# Minibinder substitutions against Cys-tRNA(Pro)/Cys-tRNA(Cys) deacylase

The target is Cys-tRNA(Pro)/Cys-tRNA(Cys) deacylase from Pseudomonadota.

Target sequence: MAATRGTDQLTRAGVAFTLHPYNYDPGAEKIGMAAAEALGLDPHLALKCLMVQVDGRPACCVIPSDASLSMKKVAAAFGAKQAAMMLPAKAEKLTGYHTGGISPFGQRKAVPVALEVTVSTAEKVWINAGQRGLLLGIAPGDALTVSGGKAAALIA

Starting binder: SPSSGRLSRRMRELVAELLRAYRELARELPDPRRLRRIMRTIMREVEEGELDDREVERIIANLRRRVRRARRRR

This is the structural model for those sequences.
């Protein structure tokens, strides 16, 4: 089994998850959509992990690959006045992952996590495992518990 | 905060469906506490106007699929 800091966190927590390797296309315009297509997954249940800053503090949003963040909703979700996308280089440095492989699990520094509420009642979602070309499948409730996160409305 | 009296007729119908699906799934779970917390968030977001009809329909569909799976295990 491939091991990342993210899969290690899930294993230590004792939660069930599955691993789904796929051919990572660095030229893909929408990496998460390409991953969903490669694996035959519903793009609304194949999630992307997006790092944001909320009133200057780092936070993590996990949303469907076929959706975009609403910065107004993101700010509200984290009790902040403003939200913005984190620059890719900063996200890599802070999380310890590479862009296209960022996971909400096992980040170098723990940050607040929010999961898009419309998928929080699904049986299973697919999230990057912490390396390019690898998704993990997990129950949304277990993802929330392990990440210490919450469900929130996040998408435009 | 938005008043519950401002919900459209369709959204009021969807909220009723949502609560039925929630109650059905909660009966099938050995520990419904996590589901209950998620439902409180969903209801707040509906009351605040942050979720539209399609988003609530997706939530309901997910709950109903989980109820069907839980019942097949019996």
């Amino acid at each position: 089994m491939a091991a990342t800091r993210g899969t290690d966190q899930l294993t230590r927590a004792g939660v069930a998850f599955t691993l789904h390797p796929y051919n990572y296309d660095p030229g893909a315009e929408k990496i998460g959509m390409a991953a969903a297509e490669a694996l035959g997954l519903d793009p609304h249940l194949a999630l992307k992990c997006l790092m944001v800053q909320v009133d200057g503090r780092p936070a993590c949003c996990v949303i469907p690959s076929d959706a975009s963040l609403s910065m107004k909703k993101v700010a509200a979700a984290f009790g902040a006045k403003q939200a913005a996308m984190m620059l890719p280089a900063k996200a890599e440095k802070l999380t310890g992952y590479h862009t296209g492989g960022i996971s909400p699990f096992g980040q170098r520094k723990a940050v607040p996590v929010a999961l898009e509420v419309t998928v929080s009642t699904a049986e299973k979602v697919w999230i990057n495992a912490g390396q390019r070309g690898l998704l993990l499948g997990i129950a949304p409730g277990d993802a929330l518990t392990v990440s210490g996160g919450k469900a929130a409305a996040l998408i435009a | 905060s938005p008043s519950s009296g401002r919900l459209s007729r369709r959204m009021r119908e969807l909220v009723a469906e949502l609560l039925r699906a929630y109650r059905e799934l909660a009966r099938e779970l050995p520990d419904p506490r996590r589901l209950r917390r998620i439902m409180r968030t969903i209801m707040r977001e509906v009351e605040e106007g942050e979720l539209d009809d399609r988003e609530v329909e997706r939530i309901i569909a997910n709950l109903r699929r989980r109820v069907r799976r839980a019942r097949r295990r019996r």

However plausible they look, all structures and binding effects here are computed, not measured.

## 1. T41V

T41V gives a predicted gain and becomes the running best. In the binder's third helix, threonine and valine both just graze target V117 and A151, so the contacts alone do not explain the result. Exchanging a hydroxyl for a methyl group may better suit these nonpolar neighbours.

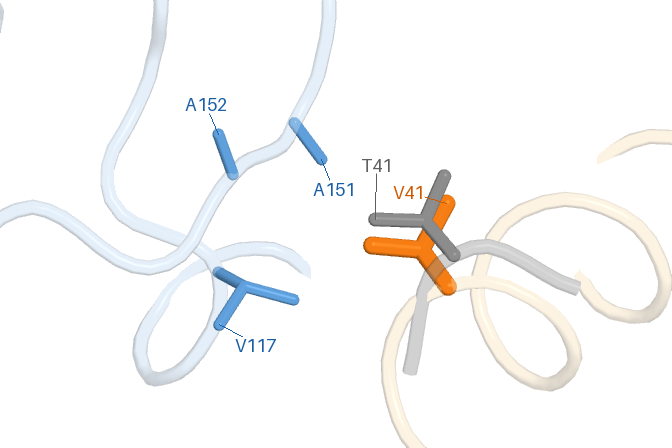
T41V beside target V117, A151 and A152, with the old side chain gray, the new one orange and target residues blue. Each close-up shows one of several predicted models, with close polar atoms joined by dashes; a bond that most other predictions lack is treated as absent in the text.

## 2. P2F

With P2F, predicted binding is weaker, and proline stays. This position near the binder's N-terminus makes no lasting target contact with either side chain, leaving the loss unexplained.

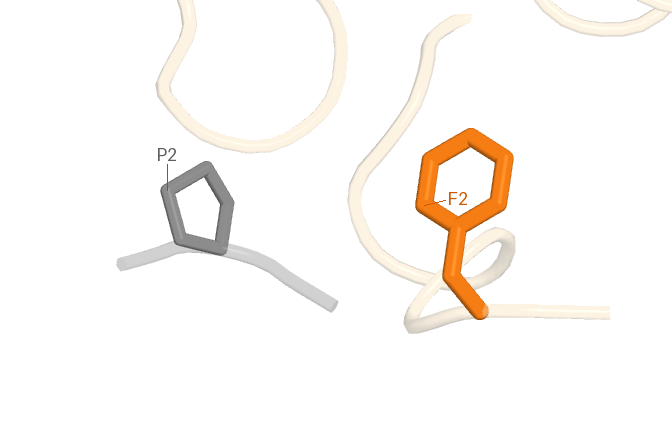
P2F, with the old binder laid onto the new pose and no target residue near enough to draw.

## 3. S4F

S4F leaves predicted binding about the same and is not kept. Neither serine nor phenylalanine at this site in the binder's first helix engages the target consistently, which fits the neutral result.

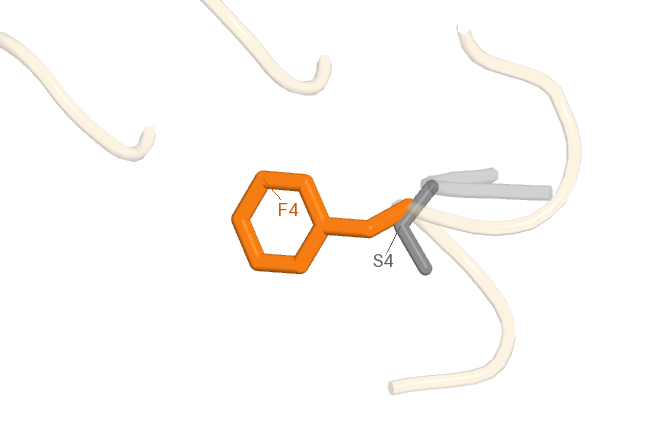
S4F, with no target residue close enough to show.

## 4. R34W+E55I+L63R+R66Y

R34W+E55I+L63R+R66Y comes out far behind in the prediction and is dropped. In the running best, binder R34 forms a salt bridge with target D142 and a hydrogen bond with T145. Binder E55, L63 and R66 lie against target T118, T121 and E123, respectively. The candidate cannot be placed reliably on the target, so its contacts are unknown, and no single substitution can be blamed.

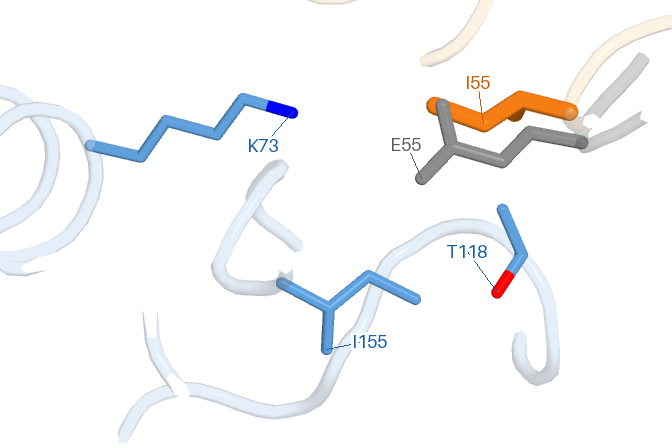
E55I near target K73, T118 and I155, with the candidate laid onto the earlier design's pose.

## 5. R66Y

R66Y alone produces a large predicted loss, so arginine stays. From the binder's fourth helix, R66 donates a hydrogen bond to the target's T121 backbone and rests against E123. Tyrosine lies against target A122 and E123 but lacks that bond. Losing it, along with a positive charge beside an acidic residue, probably outweighs a new salt bridge between binder E55 and target K73.

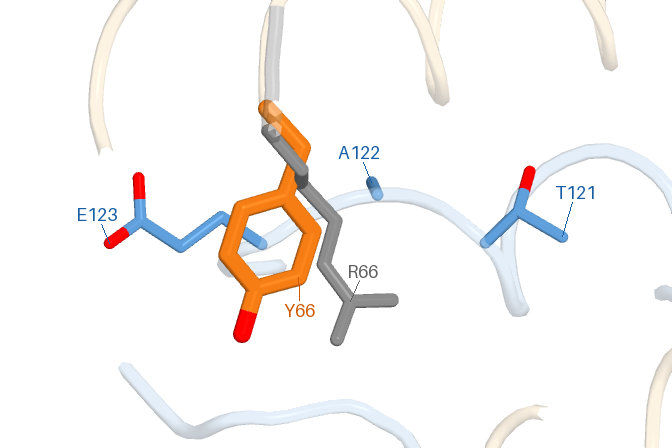
R66Y beside target T121, A122 and E123.

## 6. E55D

The modelled interface improves with E55D, which joins T41V in the running best. Binder E55, in the fourth helix, touches target T118 but also sits close to the negative charge of target E116. Aspartate, shorter by a methylene group, keeps the T118 contact without that close approach, suggesting relief of charge repulsion.

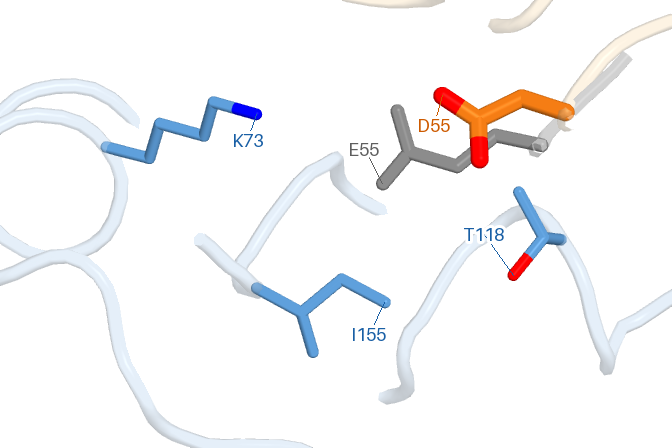
E55D with target K73, T118 and I155.

## 7. R34Q

R34Q comes out roughly level in the prediction, and the running best stands. At this third-helix position, glutamine gives up the salt bridge to target D142, retains the hydrogen bond to T145 and adds one to the G141 backbone. Binder I38 also gains contact with target L144. These additions may offset the lost charge pair.

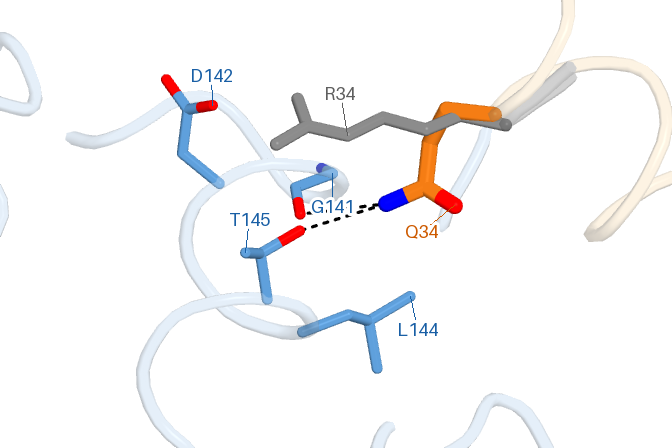
R34Q among target G141, D142, L144 and T145.

## 8. R66S

R66S is predicted to impair binding greatly and is discarded. Serine scarcely reaches target T121 and E123, and arginine's hydrogen bond to the T121 backbone disappears. Binder N62 also loses its hydrogen bond to target T121, although binder V41 gains contact with target A151. Since both serine and tyrosine fare poorly, arginine's combination of reach, charge and hydrogen bonding seems important.

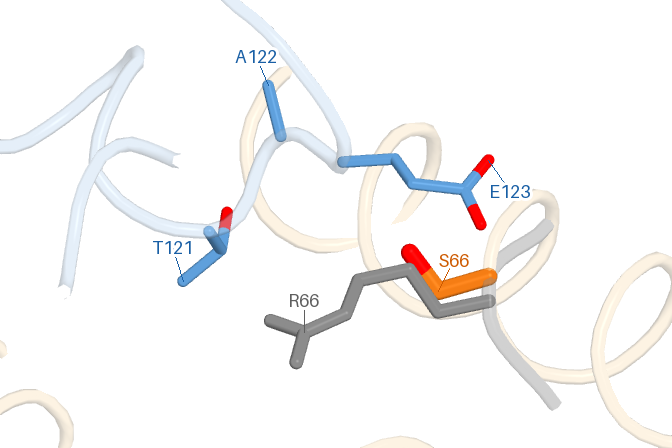
R66S near target T121, A122 and E123.

## 9. I59N

Predicted binding is far weaker with I59N, so isoleucine remains. Binder I59, in the fourth helix, sits against target T118 and T121. With asparagine, the binder adopts another pose, in which N59 hydrogen-bonds to the backbone of target P26. The nonpolar side chain likely helps hold the helix at its original site.

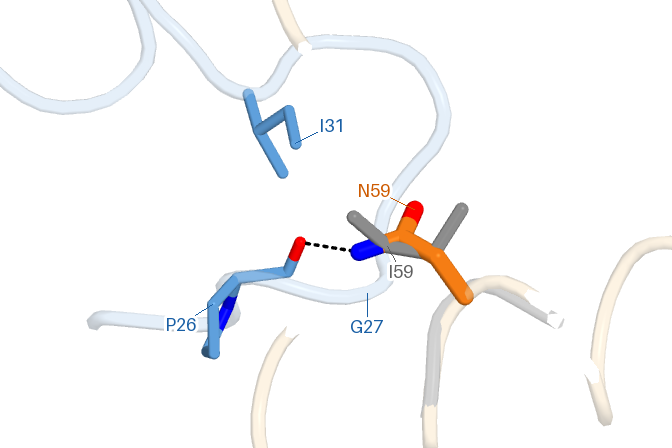
I59N with target P26, G27 and I31, the old binder laid onto the new pose.

## 10. R66Y

R66Y, now in a binder carrying E55D, again falls far behind in the prediction and is dropped. This time no dependable bound arrangement emerges, so tyrosine's contacts cannot be read. The result is consistent with a role for arginine's hydrogen bond to the target's T121 backbone.

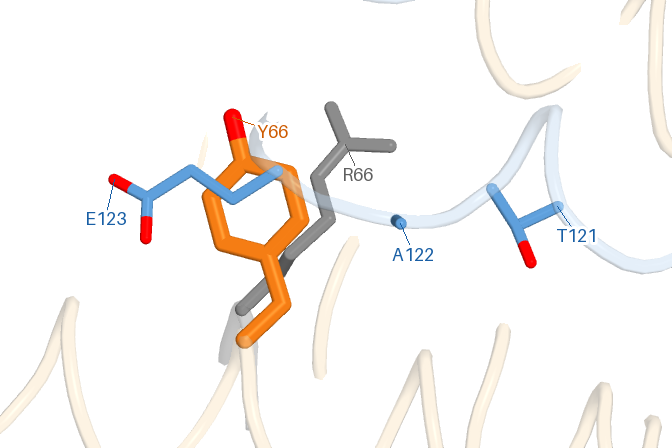
R66Y with target T121, A122 and E123.

## 11. R34E

R34E makes little difference to predicted binding and is not adopted. Glutamate stays against target G141 but loses both the D142 salt bridge and the T145 hydrogen bond. Tolerance of even a charge reversal suggests that these polar links contribute little, and that R34Q may have needed no compensation.

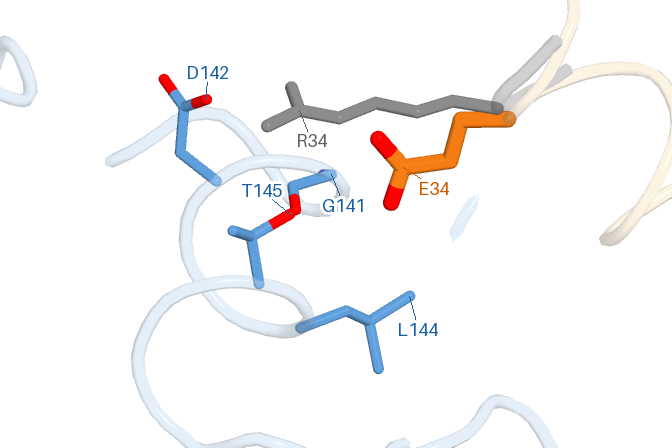
R34E beside target G141, D142, L144 and T145.

## 12. I42V

I42V comes out ahead in the prediction, making the running best T41V+I42V+E55D. Isoleucine in the binder's third helix presses against target V117, whereas the smaller valine only brushes V117 and T121. Binder L63 also eases away from target T121. Less bulk might let the helices settle more comfortably, but the contacts give no clear reason for the gain.

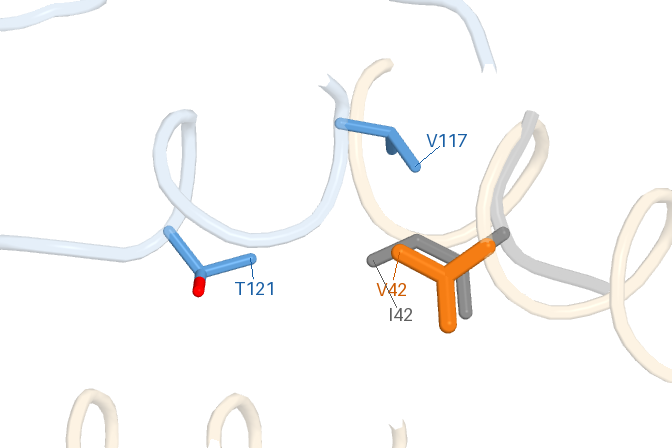
I42V near target V117 and T121.

## 13. V46I

Predicted binding is essentially unchanged by V46I, and valine stays. Neither residue at this position in the binder's third helix holds a target contact, so the extra carbon apparently adds nothing to the interface.

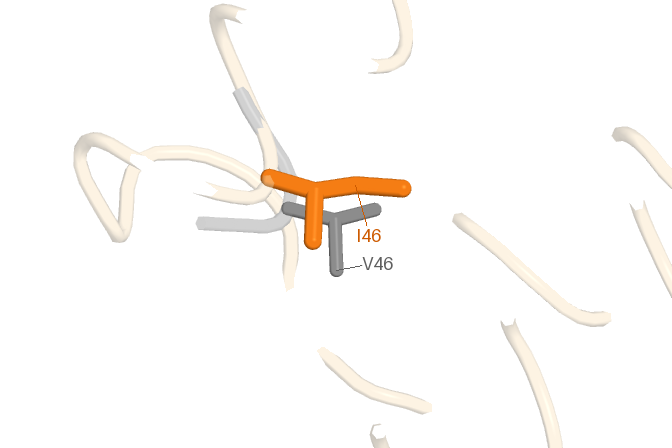
V46I, with no target residue within drawing range.

## 14. S4F+E50L+R66V+R69A

A large predicted loss follows S4F+E50L+R66V+R69A, and the candidate is set aside. Binder F4 stays out of the interface, while loop residue L50 keeps the backbone hydrogen bond to target K73 but loses glutamate's packing there. Binder V66 touches target E123 without bonding to T121, and R69A removes a salt bridge to E123. Binder V41 and N62 also lose their hold on target V117 and hydrogen bond to T121, respectively. Earlier candidates make R66V a likely contributor, though its effect is not isolated.

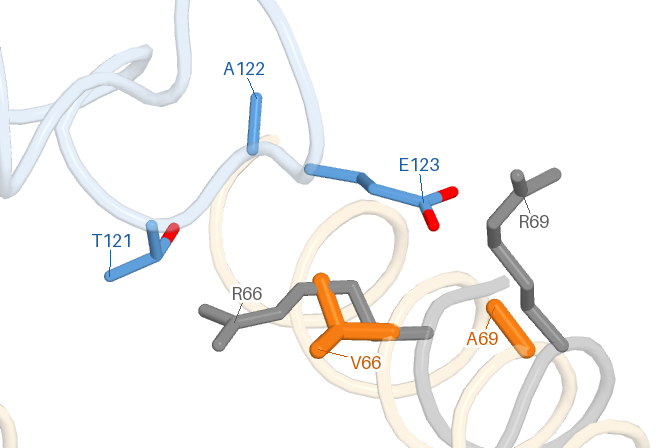
R66V and R69A beside target T121, A122 and E123.

## 15. L63N

The modelled interface deteriorates sharply with L63N, and leucine is retained. Binder L63 only skims target T121, yet asparagine makes no persistent target contact and the binder changes pose. So light a contact hardly explains the loss. Leucine may instead support the packing of the binder's own helices.

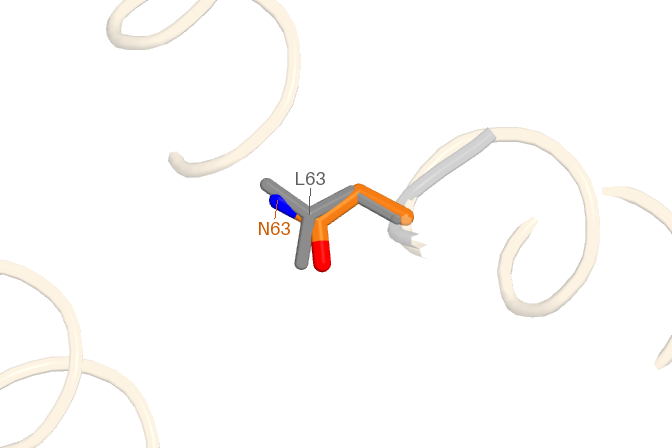
L63N, with the old binder laid onto the new pose and no target residue close enough to draw.

## 16. E45K

E45K is predicted to impair binding and is not carried forward. Glutamate in the binder's third helix rests on target A153, while lysine makes only glancing contact with A151, A152 and A153. Binder V41 loses its packing against target V117, and binder E50 lets go of target K73, as binder I59 and L63 gain contacts with target T121. The loss may reflect this wider shift.

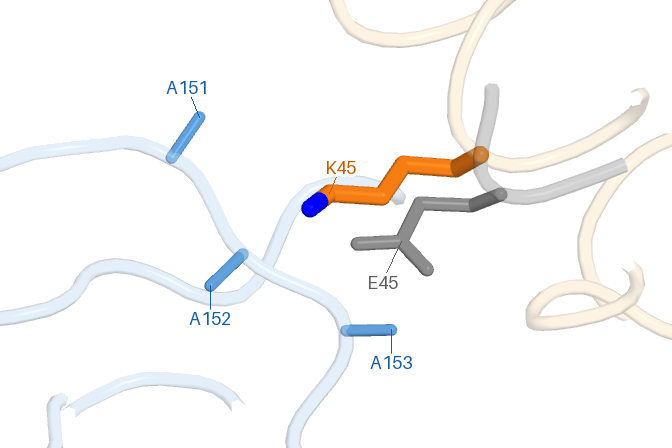
E45K alongside target A151, A152 and A153.

## 17. S4F+R34Q+E45A+N62Y

Predicted binding is stronger with S4F+R34Q+E45A+N62Y, and all four substitutions enter the running best. In the fourth helix, binder N62 hydrogen-bonds to target T121 and the T118 backbone. Tyrosine trades those bonds for broader packing across target L45, T118, V119 and A122.

Binder Q34 again bonds to target G141 and T145, binder A45 only grazes target A153, and binder F4 remains outside the interface. A salt bridge between binder R73 and target E123 is lost. With S4F and R34Q neutral earlier, the aromatic ring is a plausible source of the gain, but neither N62Y nor E45A is tested alone.

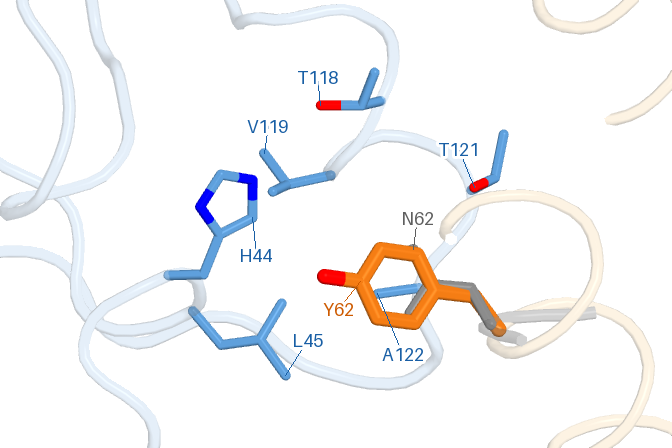
N62Y among target H44, L45, T118, V119, T121 and A122.

## 18. I38Q

I38Q brings a large predicted loss, leaving the running best unchanged. Isoleucine in the binder's third helix nestles against target S120 and L144. Glutamine meets these and T121 only loosely, and binder Q34 loses its hydrogen bond to target T145. A polar amide probably cannot replace the hydrophobic fit against leucine.

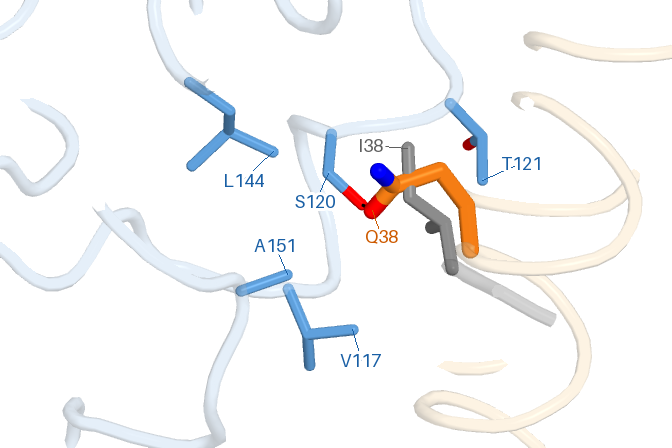
I38Q with target V117, S120, T121, L144 and A151.

## The overall best design

Candidate 17 is the overall best, with far stronger predicted binding than the starting binder and a confidently modelled interface. It carries S4F+R34Q+T41V+I42V+E45A+E55D+N62Y.

Final binder: SPSFGRLSRRMRELVAELLRAYRELARELPDPRQLRRIMRVVMRAVEEGELDDRDVERIIAYLRRRVRRARRRR

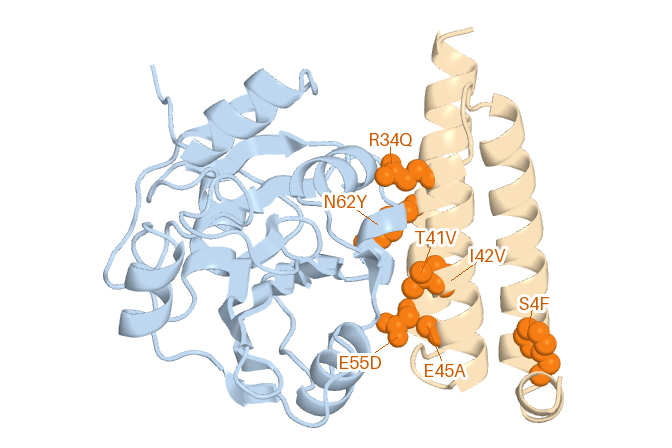
The final complex, with the target pale blue, the binder pale orange and side chains that differ from the start as orange spheres.

## What this target wants from a binder

The predictions favor a largely nonpolar face on the binder's third and fourth helices: I38 against target S120 and L144, V41 against target V117, and I59 against target T118 and T121. Beside these, they prefer valine to isoleucine at binder position 42 and leucine to asparagine at 63. Binder Y62 extends the face to target L45 and V119, though its benefit is inferred from a combined change.

Around that face, they favor binder R66 bonding to the target's T121 backbone, and a short aspartate at binder position 55 that stays clear of target E116. The best model also retains binder R69 paired with target E123, binder R58 against target H44, and a backbone hydrogen bond between binder E50 and target K73. Binder positions 4, 34 and 46 tolerate the substitutions tried.

The predictions argue most strongly against polar amides at binder positions 38, 59 and 63, and against replacing R66. They also disfavor lysine at binder position 45 and phenylalanine at position 2.